Mutating an antibody against a LysR family regulator

The target was a LysR family transcriptional regulator from Pseudomonadota, possibly a single domain of it.

Target sequence: MENDPRLSLRLHFDSLTFGRGKADLLQAIAEEGSISAAGRRLGMSYRRAWALVEEMNRHFRAPLVESARGGAGGGGAGLTDLGRAVLGEYRALESLVRGAPQLAALRDMLARK

Starting antibody, with VH and VL each numbered sequentially: VH: QVQLVQSGAEVKKPGSSVKVSCKASGGSISKHIISWVRQAPGQGLEWMGWIQPEEDEINYAQKFQGRVIITADESSNTAYMELNSLKSEDTAVYYCAKIDFREKRRGGKLIFEEEVIWGQGTMVTVSS VL: DIVLTQTPLSLPVSLGDQASISCRSSQSIDDDDGYPDVHWYLQKPGQSPKLLIYKVSYRFSGVPDRFSGSGSGTDFTLKISRVEAEDLGVYFCSQDAYNESITFGAGTKLELK

Folding the sequences together gives this model.
């Protein structure tokens, strides 16, 4: 929508920050089937993508991303059931915020020059 | 507790090759990025490339593409960097570095800290 | 192809002085999820580099609190509030953010007058 602001939603859980960057990476991994391809799509180095995956896999109760090293195409990666659930909940939260009537109210309080 | 021990100094002639080893102890290299960086005498640091052994991902700096080969042997827990067609300007100290992550408590709060562990360096001298 | 420009290249000090070292990147290093991968290292003669500050402002374990890092976008700074003899050496900034390359600044030599 024309009057929607840029939304930057970051969640701080103890030592983990989870925001759009990690969510976009999970989605790209699910769609591309590898960490390196996901990183390329997002303009993110493999090293940075790998580090974000390591952080997430250590800080959730189970890994979000799993290696497909023994798979048919050689290397690769995909989401676990928990990874899909985390992504889904974050996207649902984004949608909830974008639908909030408070957003329209704030828009109406902006200066109209 | 992880340590990286590199092979000893080498003296090489122009046009030859060198292969530097980087053996890890106190932890596996398989799930980590091992990076190679060099430093010519009196100069700054220059990244050469890295390997992630488990993912079989390798990336070379553009300057070294075609001359450098980075490998890892997971069974011996050792990474290697081979530089071919040596020139006098390749005289440098060559470092391996391992990127790791650990949880730390700081004021009762858990933080996810990046840790970079460097090998001791390997002097490679290229002279006639 | 991000170029990091450090200034100054040489910084003569007396013990107890405050020191400030600048690192400027040729393009913005984004912190959308709070993860700009800009780091600072100290290298003493005959030693390998040692990590001081990671991700702009986080002190590595064991690094004294007289070291602080700050910055965003293209401009990053390392400060030492009271220089001690053990702080002398060459300081490097680095980045490994959004492309496949890792780059270092040319270094700043912190030395006694």
């Amino acid at each position: 929508m024309e009057n929607d602001p840029r939304l930057s939603l970051r969640l701080h859980f103890d030592s983990l920050t989870f925001g759009r960057g990690k969510a976009d990476l999970l989605q790209a991994i699910a769609e591309e089937g590898s960490i390196s391809a996901a990183g390329r799509r997002l303009g993110m180095s493999y090293r940075r993508a790998w580090a974000l995956v390591e952080e997430m896999n250590r800080h959730f109760r189970a890994p979000l991303v799993e290696s497909a090293r023994g798979g048919a195409g050689g290397g690769g990666a995909g989401l676990t059931d928990l990874g899909r659930a985390v992504l889904g909940e974050y996207r649902a939260l984004e949608s909830l915020v974008r639908g909030a009537p408070q957003l329209a109210a704030l828009r109406d309080m902006l200066a109209r020059k | 507790q992880v340590q990286l021990v590199q092979s000893g100094a080498e003296v090489k002639k122009p046009g030859s090759s060198v292969k530097v080893s980087c053996k890890a102890s106190g932890g596996s290299i398989s799930k980590h990025i091992i990076s190679w960086v060099r430093q010519a005498p009196g100069q700054g640091l220059e990244w050469m490339g890295w390997i992630q052994p488990e993912e079989d991902e390798i990336n070379y700096a553009q300057k070294f593409q075609g001359r450098v080969i980075i490998t890892a042997d997971e069974s011996s827990n050792t990474a290697y960097m081979e530089l071919n067609s040596l020139k006098s300007e390749d005289t440098a100290v060559y470092y391996c570095a391992k990127i790791d992550f650990r949880e730390k408590r700081r004021g009762g709060k858990l933080i996810f800290e990046e840790e970079v562990i460097w090998g001791q360096g390997t002097m490679v001298t290229v002279s006639s | 192809d991000i170029v990091l420009t450090q200034t100054p290249l040489s910084l003569p000090v007396s013990l107890g002085d405050q020191a400030s070292i600048s690192c400027r990147s040729s393009q913005s290093i984004d912190d959308d999820d709070g993860y700009p991968d800009v780091h600072w290292y100290l290298q003493k003669p005959g030693q390998s580099p040692k990590l001081l500050i990671y991700k702009v402002s986080y002190r590595f374990s064991g690094v004294p609190d007289r070291f602080s890092g700050s910055g965003s976008g293209t401009d990053f700074t390392l400060k030492i509030s009271r220089v001690e003899a053990e702080d002398l050496g060459v300081y490097f900034c680095s980045q490994d953010a959004y492309n496949e390359s890792i780059t270092f600044g040319a270094g700043t030599k912190l030395e006694l007058k």

All structures and binding effects here were predicted by computer, not measured in a lab.

The first variant changed I to V at VH position 33 and F to Y at VH position 112, and it came out behind the starting sequence in the prediction. Neither antibody could be placed reliably on the target, so contacts offered no explanation. The start remained the parent sequence.

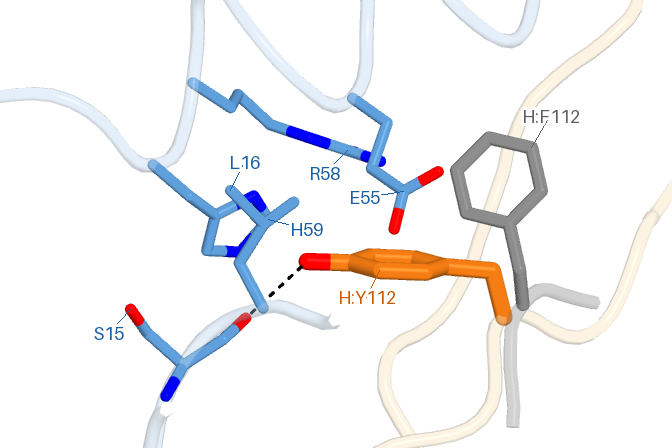
VH F112Y near target E55, R58 and H59, with the old binder overlaid on the new pose, the old side chain gray, the new one orange and target residues blue. Each close-up shows one of several predicted models, with close polar atoms joined by dashes; the text follows the consensus of the predictions, so the two can differ.

W to L at VH position 50, with Y to I at VL position 35, came out ahead in the prediction and became the parent sequence. A credible complex now appeared, in which VH L50 rested against target Y46 and VL I35 only grazed target R48. Neither mutation could be credited alone.

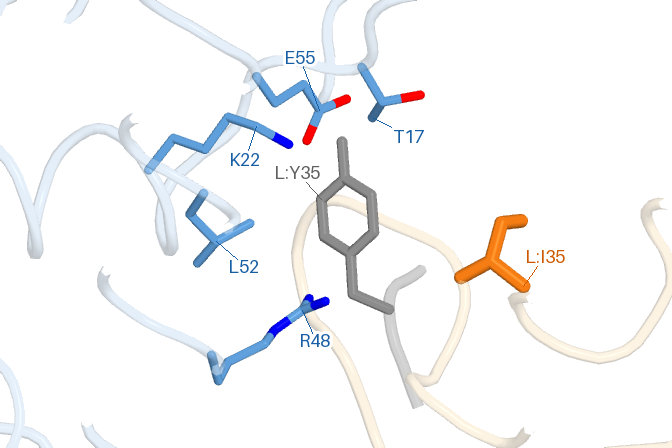
VL Y35I with target T17, K22, R48, L52 and E55.

Next came F to D at VH position 101 and K to E at VL position 55, which fell far behind, leaving no reliable predicted complex. VL K55 had sat near the like-charged target R48, so an acid might have seemed helpful. But VH F101 had packed against target W50, A51 and E54, and a small, negative aspartate was probably a poor substitute there.

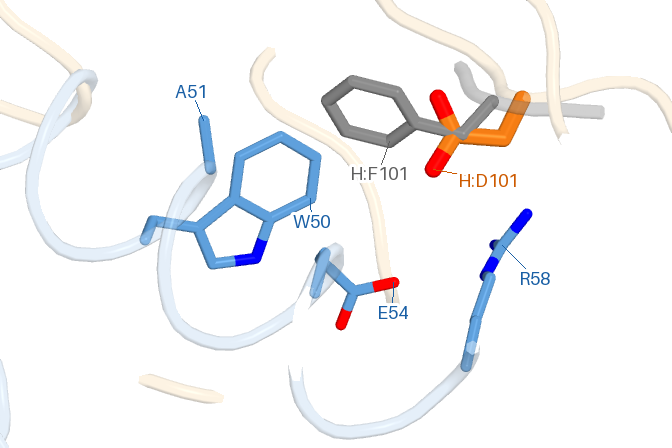
VH F101D overlaid on the earlier pose, with target W50, A51, E54 and R58.

Changing K to Y at VL position 55 and D to S at VL position 96 also put the variant far behind, again without a dependable model. VL D96 had formed a salt bridge with target R47, which neutral serine cannot do. That loss was a plausible cause, though both variants that replaced VL K55 had fared badly.

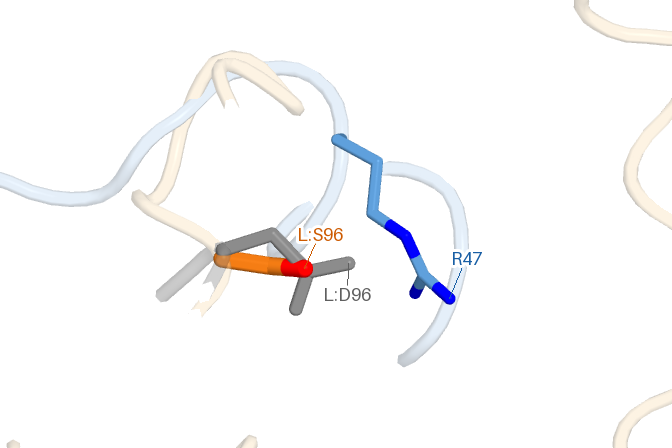
VL D96S overlaid on the earlier pose, with target R47.

With L to R at VH position 50 and A to V at VL position 97, the prediction fell far behind and no convincing complex formed. Arginine brought a positive charge where leucine had met target Y46. Branched valine may also have crowded the backbone hydrogen bond between VL A97 and target S45.

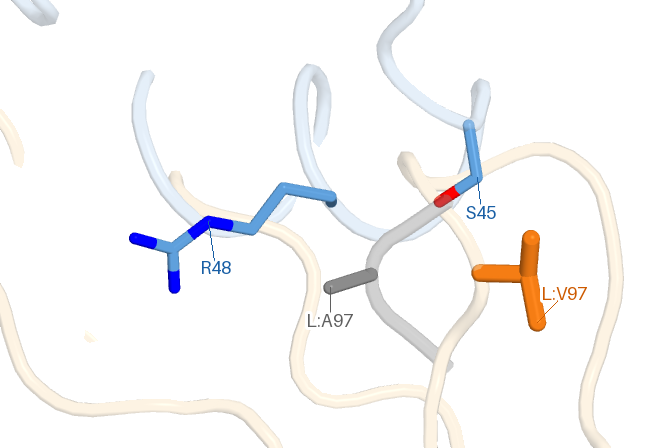
VL A97V overlaid on the earlier pose, with target S45 and R48.

E to S at VH position 55 and I to V at VH position 99 came out about level, and the parent sequence stayed. VH V99 packed against target R47 and W50 as isoleucine had. VH S55 merely brushed target Y46, A68 and G75, whereas glutamate had packed on Y46, suggesting that the glutamate contributed little.

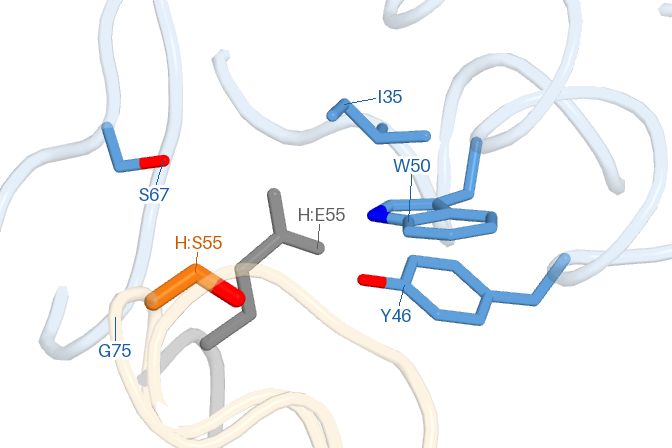
VH E55S with target I35, Y46, W50, S67 and G75.

A single mutation, E to Y at VH position 54, moved ahead in the prediction and was carried forward. Glutamate had made a backbone hydrogen bond to target R69. Tyrosine lay against target A68 and R69 and bonded backbone to backbone with G70, while VH D56 gained contact with G70. The broad ring seemingly helped the two loops settle together.

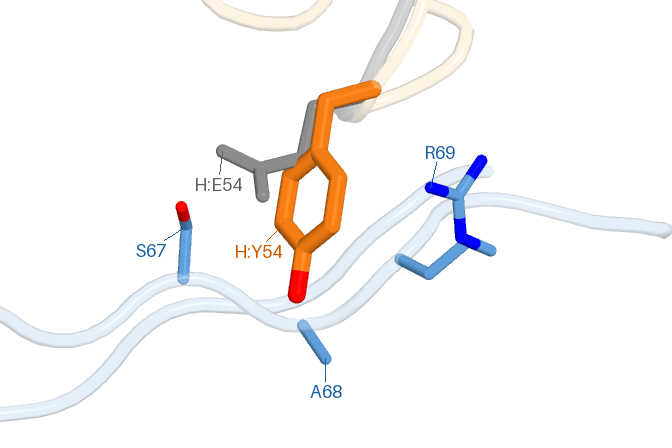
VH E54Y with target S67, A68 and R69.

The variant with Q to H at VH position 52 and D to E at VL position 31 landed far behind. Locally, little looked amiss: VH H52 kept contact with target Y46, adding a hydrogen bond to it and packing on W50, and VL E31 preserved the salt bridge to target R48. Nearby, however, VH Y54, E55 and I99 lost contacts with target A68, Y46 and W50, respectively, perhaps because the rigid histidine shifted its neighbors.

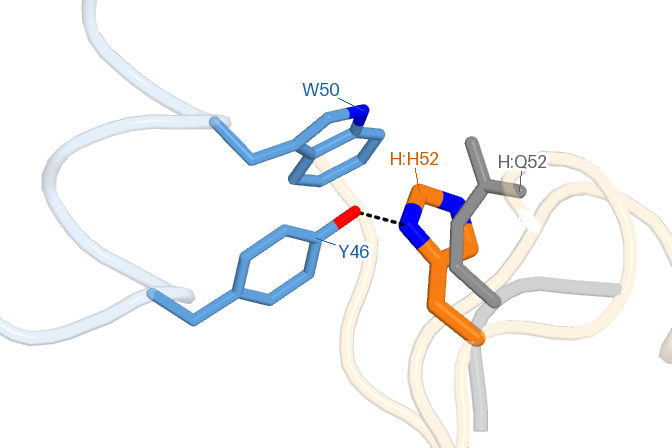
VH Q52H with target Y46 and W50.

E to Y at position 55 and D to G at position 56, both in VH, came out ahead and gave a new parent sequence. Glutamate had hydrogen-bonded to target Y46 and S67. Tyrosine instead nestled among target I35, W50, V65, E66, S67 and A77, a largely nonpolar site suited to a ring, and bonded backbone to backbone with G76. VH G56 made only slight contact but may have let the loop adjust, as VH Y54 left target A68, R69 and G70 for a backbone hydrogen bond to S67.

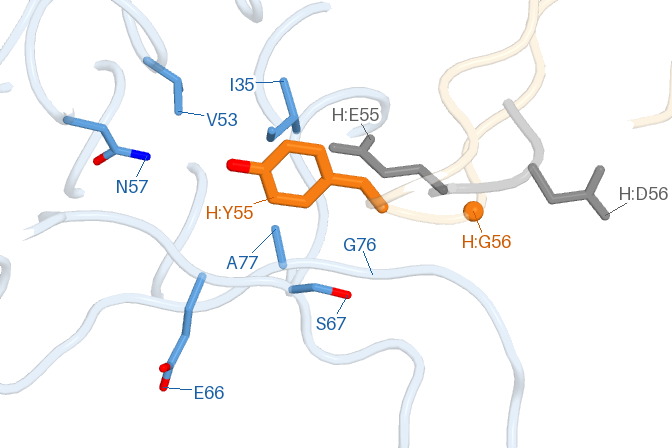
VH E55Y and D56G with target I35, E66, S67, G76 and A77.

The prediction put L to Q at VH position 110, with I back to Y at VL position 35, ahead, and both were kept. Contacts did not readily explain this. VH Q110 skimmed target S15, as leucine had, along with H59, and VL position 35 had no lasting contact either way. Elsewhere, VL A97 regained its backbone bond to target S45, while VL D33 lost contact with target G19 and G21.

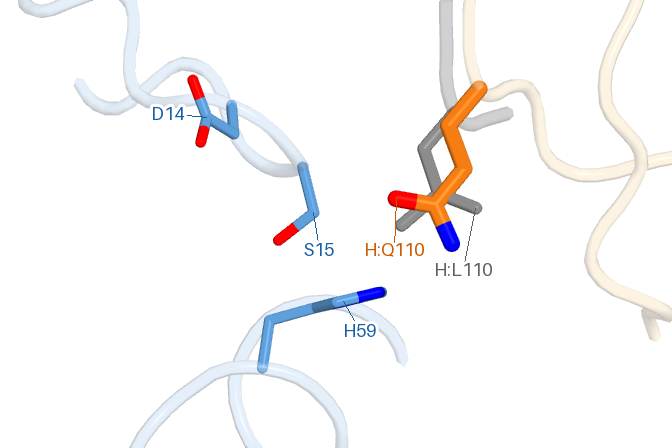
VH L110Q with target D14, S15 and H59.

E to K at VH position 57 and D to S at VL position 32 came out behind. VH E57 had hydrogen-bonded to target Y46 and to the backbone of I35 and S36, at the start of a helix, where negative charge is generally welcome. Lysine still touched S36 and Y46 but brought its positive charge near target R40. VL D32 and D33 also gave up their hold on target R10, so either mutation could have hurt.

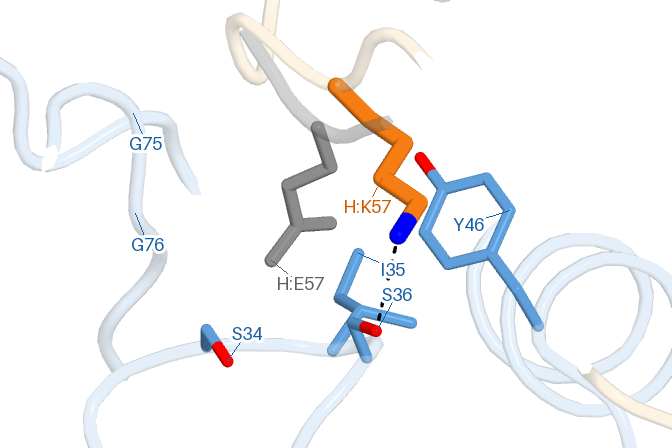
VH E57K with target S34, I35, S36 and Y46.

On its own, A to P at VL position 97 fell behind the parent sequence in the prediction. Alanine had packed on target R48 and bonded backbone to backbone with S45. Proline, which has no backbone NH to donate, scarcely reached S45, and neighboring VL D96 lost its bond to that serine too. This probably accounted for the drop.

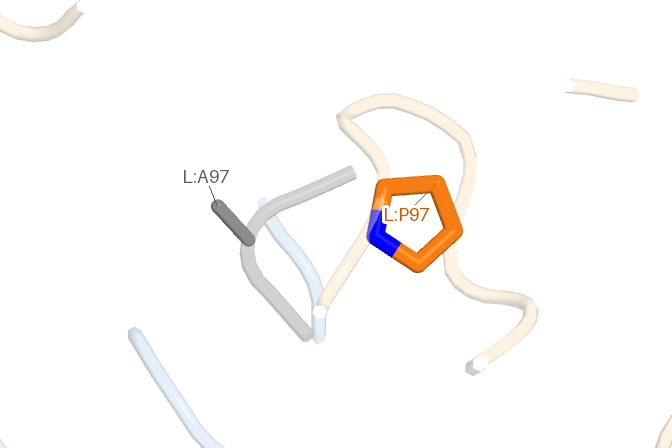
VL A97P with the old binder overlaid on the new pose and no target residue close enough to draw.

Another variant changed L back to W at VH position 50 and D to S at VL position 32, and it finished behind. Tryptophan still packed on target Y46, while VL S32 traded a backbone bond to target R10 for a hydrogen bond to R48. New bonds formed elsewhere, but VH N59 let go of target S36, and VH D100 and F101 lost their bonds to target R58. The larger ring may have nudged the interface, though the serine could also have been responsible.

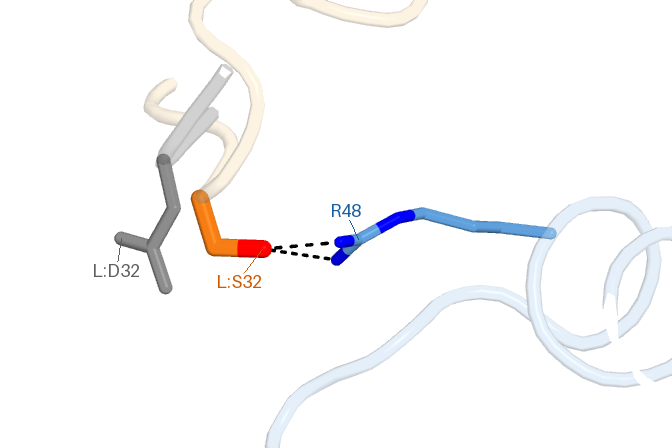
VL D32S with the old binder overlaid on the new pose, near target R48.

Y to K at VH position 55 came out far behind in the prediction. Lysine bonded to the backbone of target A68, G75 and G76, but gave up tyrosine's packing against I35, W50, V65, E66 and A77. VH L50 also lost contact with target Y46. With no other mutation involved, the result suggested that filling this site mattered more than adding polar bonds.

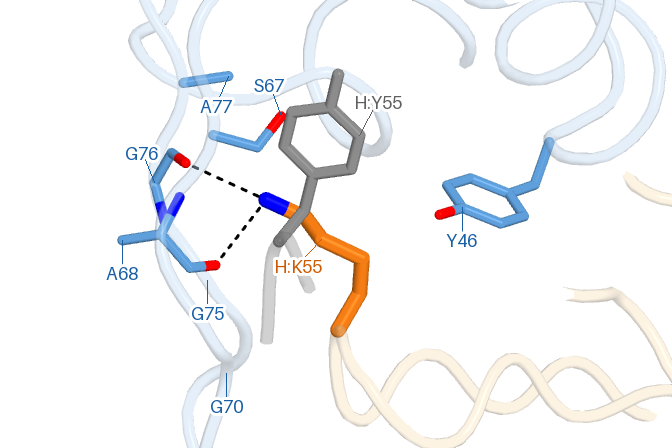
VH Y55K with target Y46, S67, A68, G75 and G76.

The best design was therefore the unchanged parent sequence, far ahead of the start in the prediction and with a confidently modelled interface. It carried W to L at position 50, E to Y at 54 and 55, D to G at 56 and L to Q at 110, all in VH, while VL had returned to its original sequence.

Final sequence: VH: QVQLVQSGAEVKKPGSSVKVSCKASGGSISKHIISWVRQAPGQGLEWMGLIQPYYGEINYAQKFQGRVIITADESSNTAYMELNSLKSEDTAVYYCAKIDFREKRRGGKQIFEEEVIWGQGTMVTVSS VL: DIVLTQTPLSLPVSLGDQASISCRSSQSIDDDDGYPDVHWYLQKPGQSPKLLIYKVSYRFSGVPDRFSGSGSGTDFTLKISRVEAEDLGVYFCSQDAYNESITFGAGTKLELK

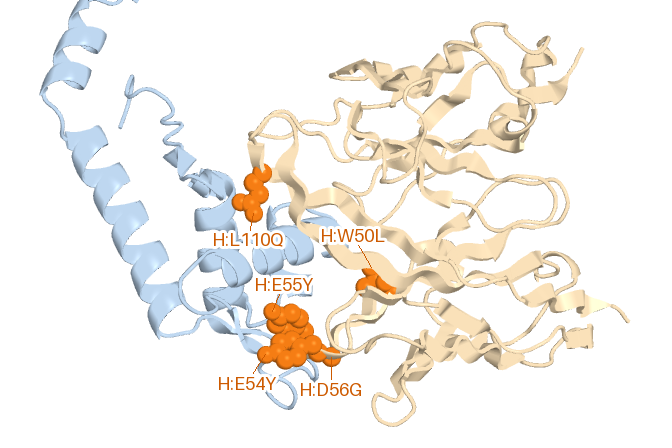
The final complex, with the target pale blue, the binder pale orange and side chains that differ from the start as orange spheres.

Against this target, the predictions favor nonpolar packing around its I35, Y46 and W50, most clearly from tyrosine at VH 55, with VH I33, L50, I99 and F101 covering more of that face. They also favor tyrosine at VH 54, beside target S67, and alanine at VL 97, whose backbone can pair with target S45.

Around that core, the models favor acids: VH E57 at target I35 and S36, VH D100 at R58, VL D37 and D96 at R47, VL D31 at R48, and VL D32 and D33 at R10. Those preferences are less certain, since none was tested alone. The clearest things to avoid are lysine at VH 55 and proline at VL 97. Paired mutations also argue, more tentatively, against positive charge at VH 50 or 57, histidine at VH 52, aspartate at VH 101 and serine at VL 32 or 96.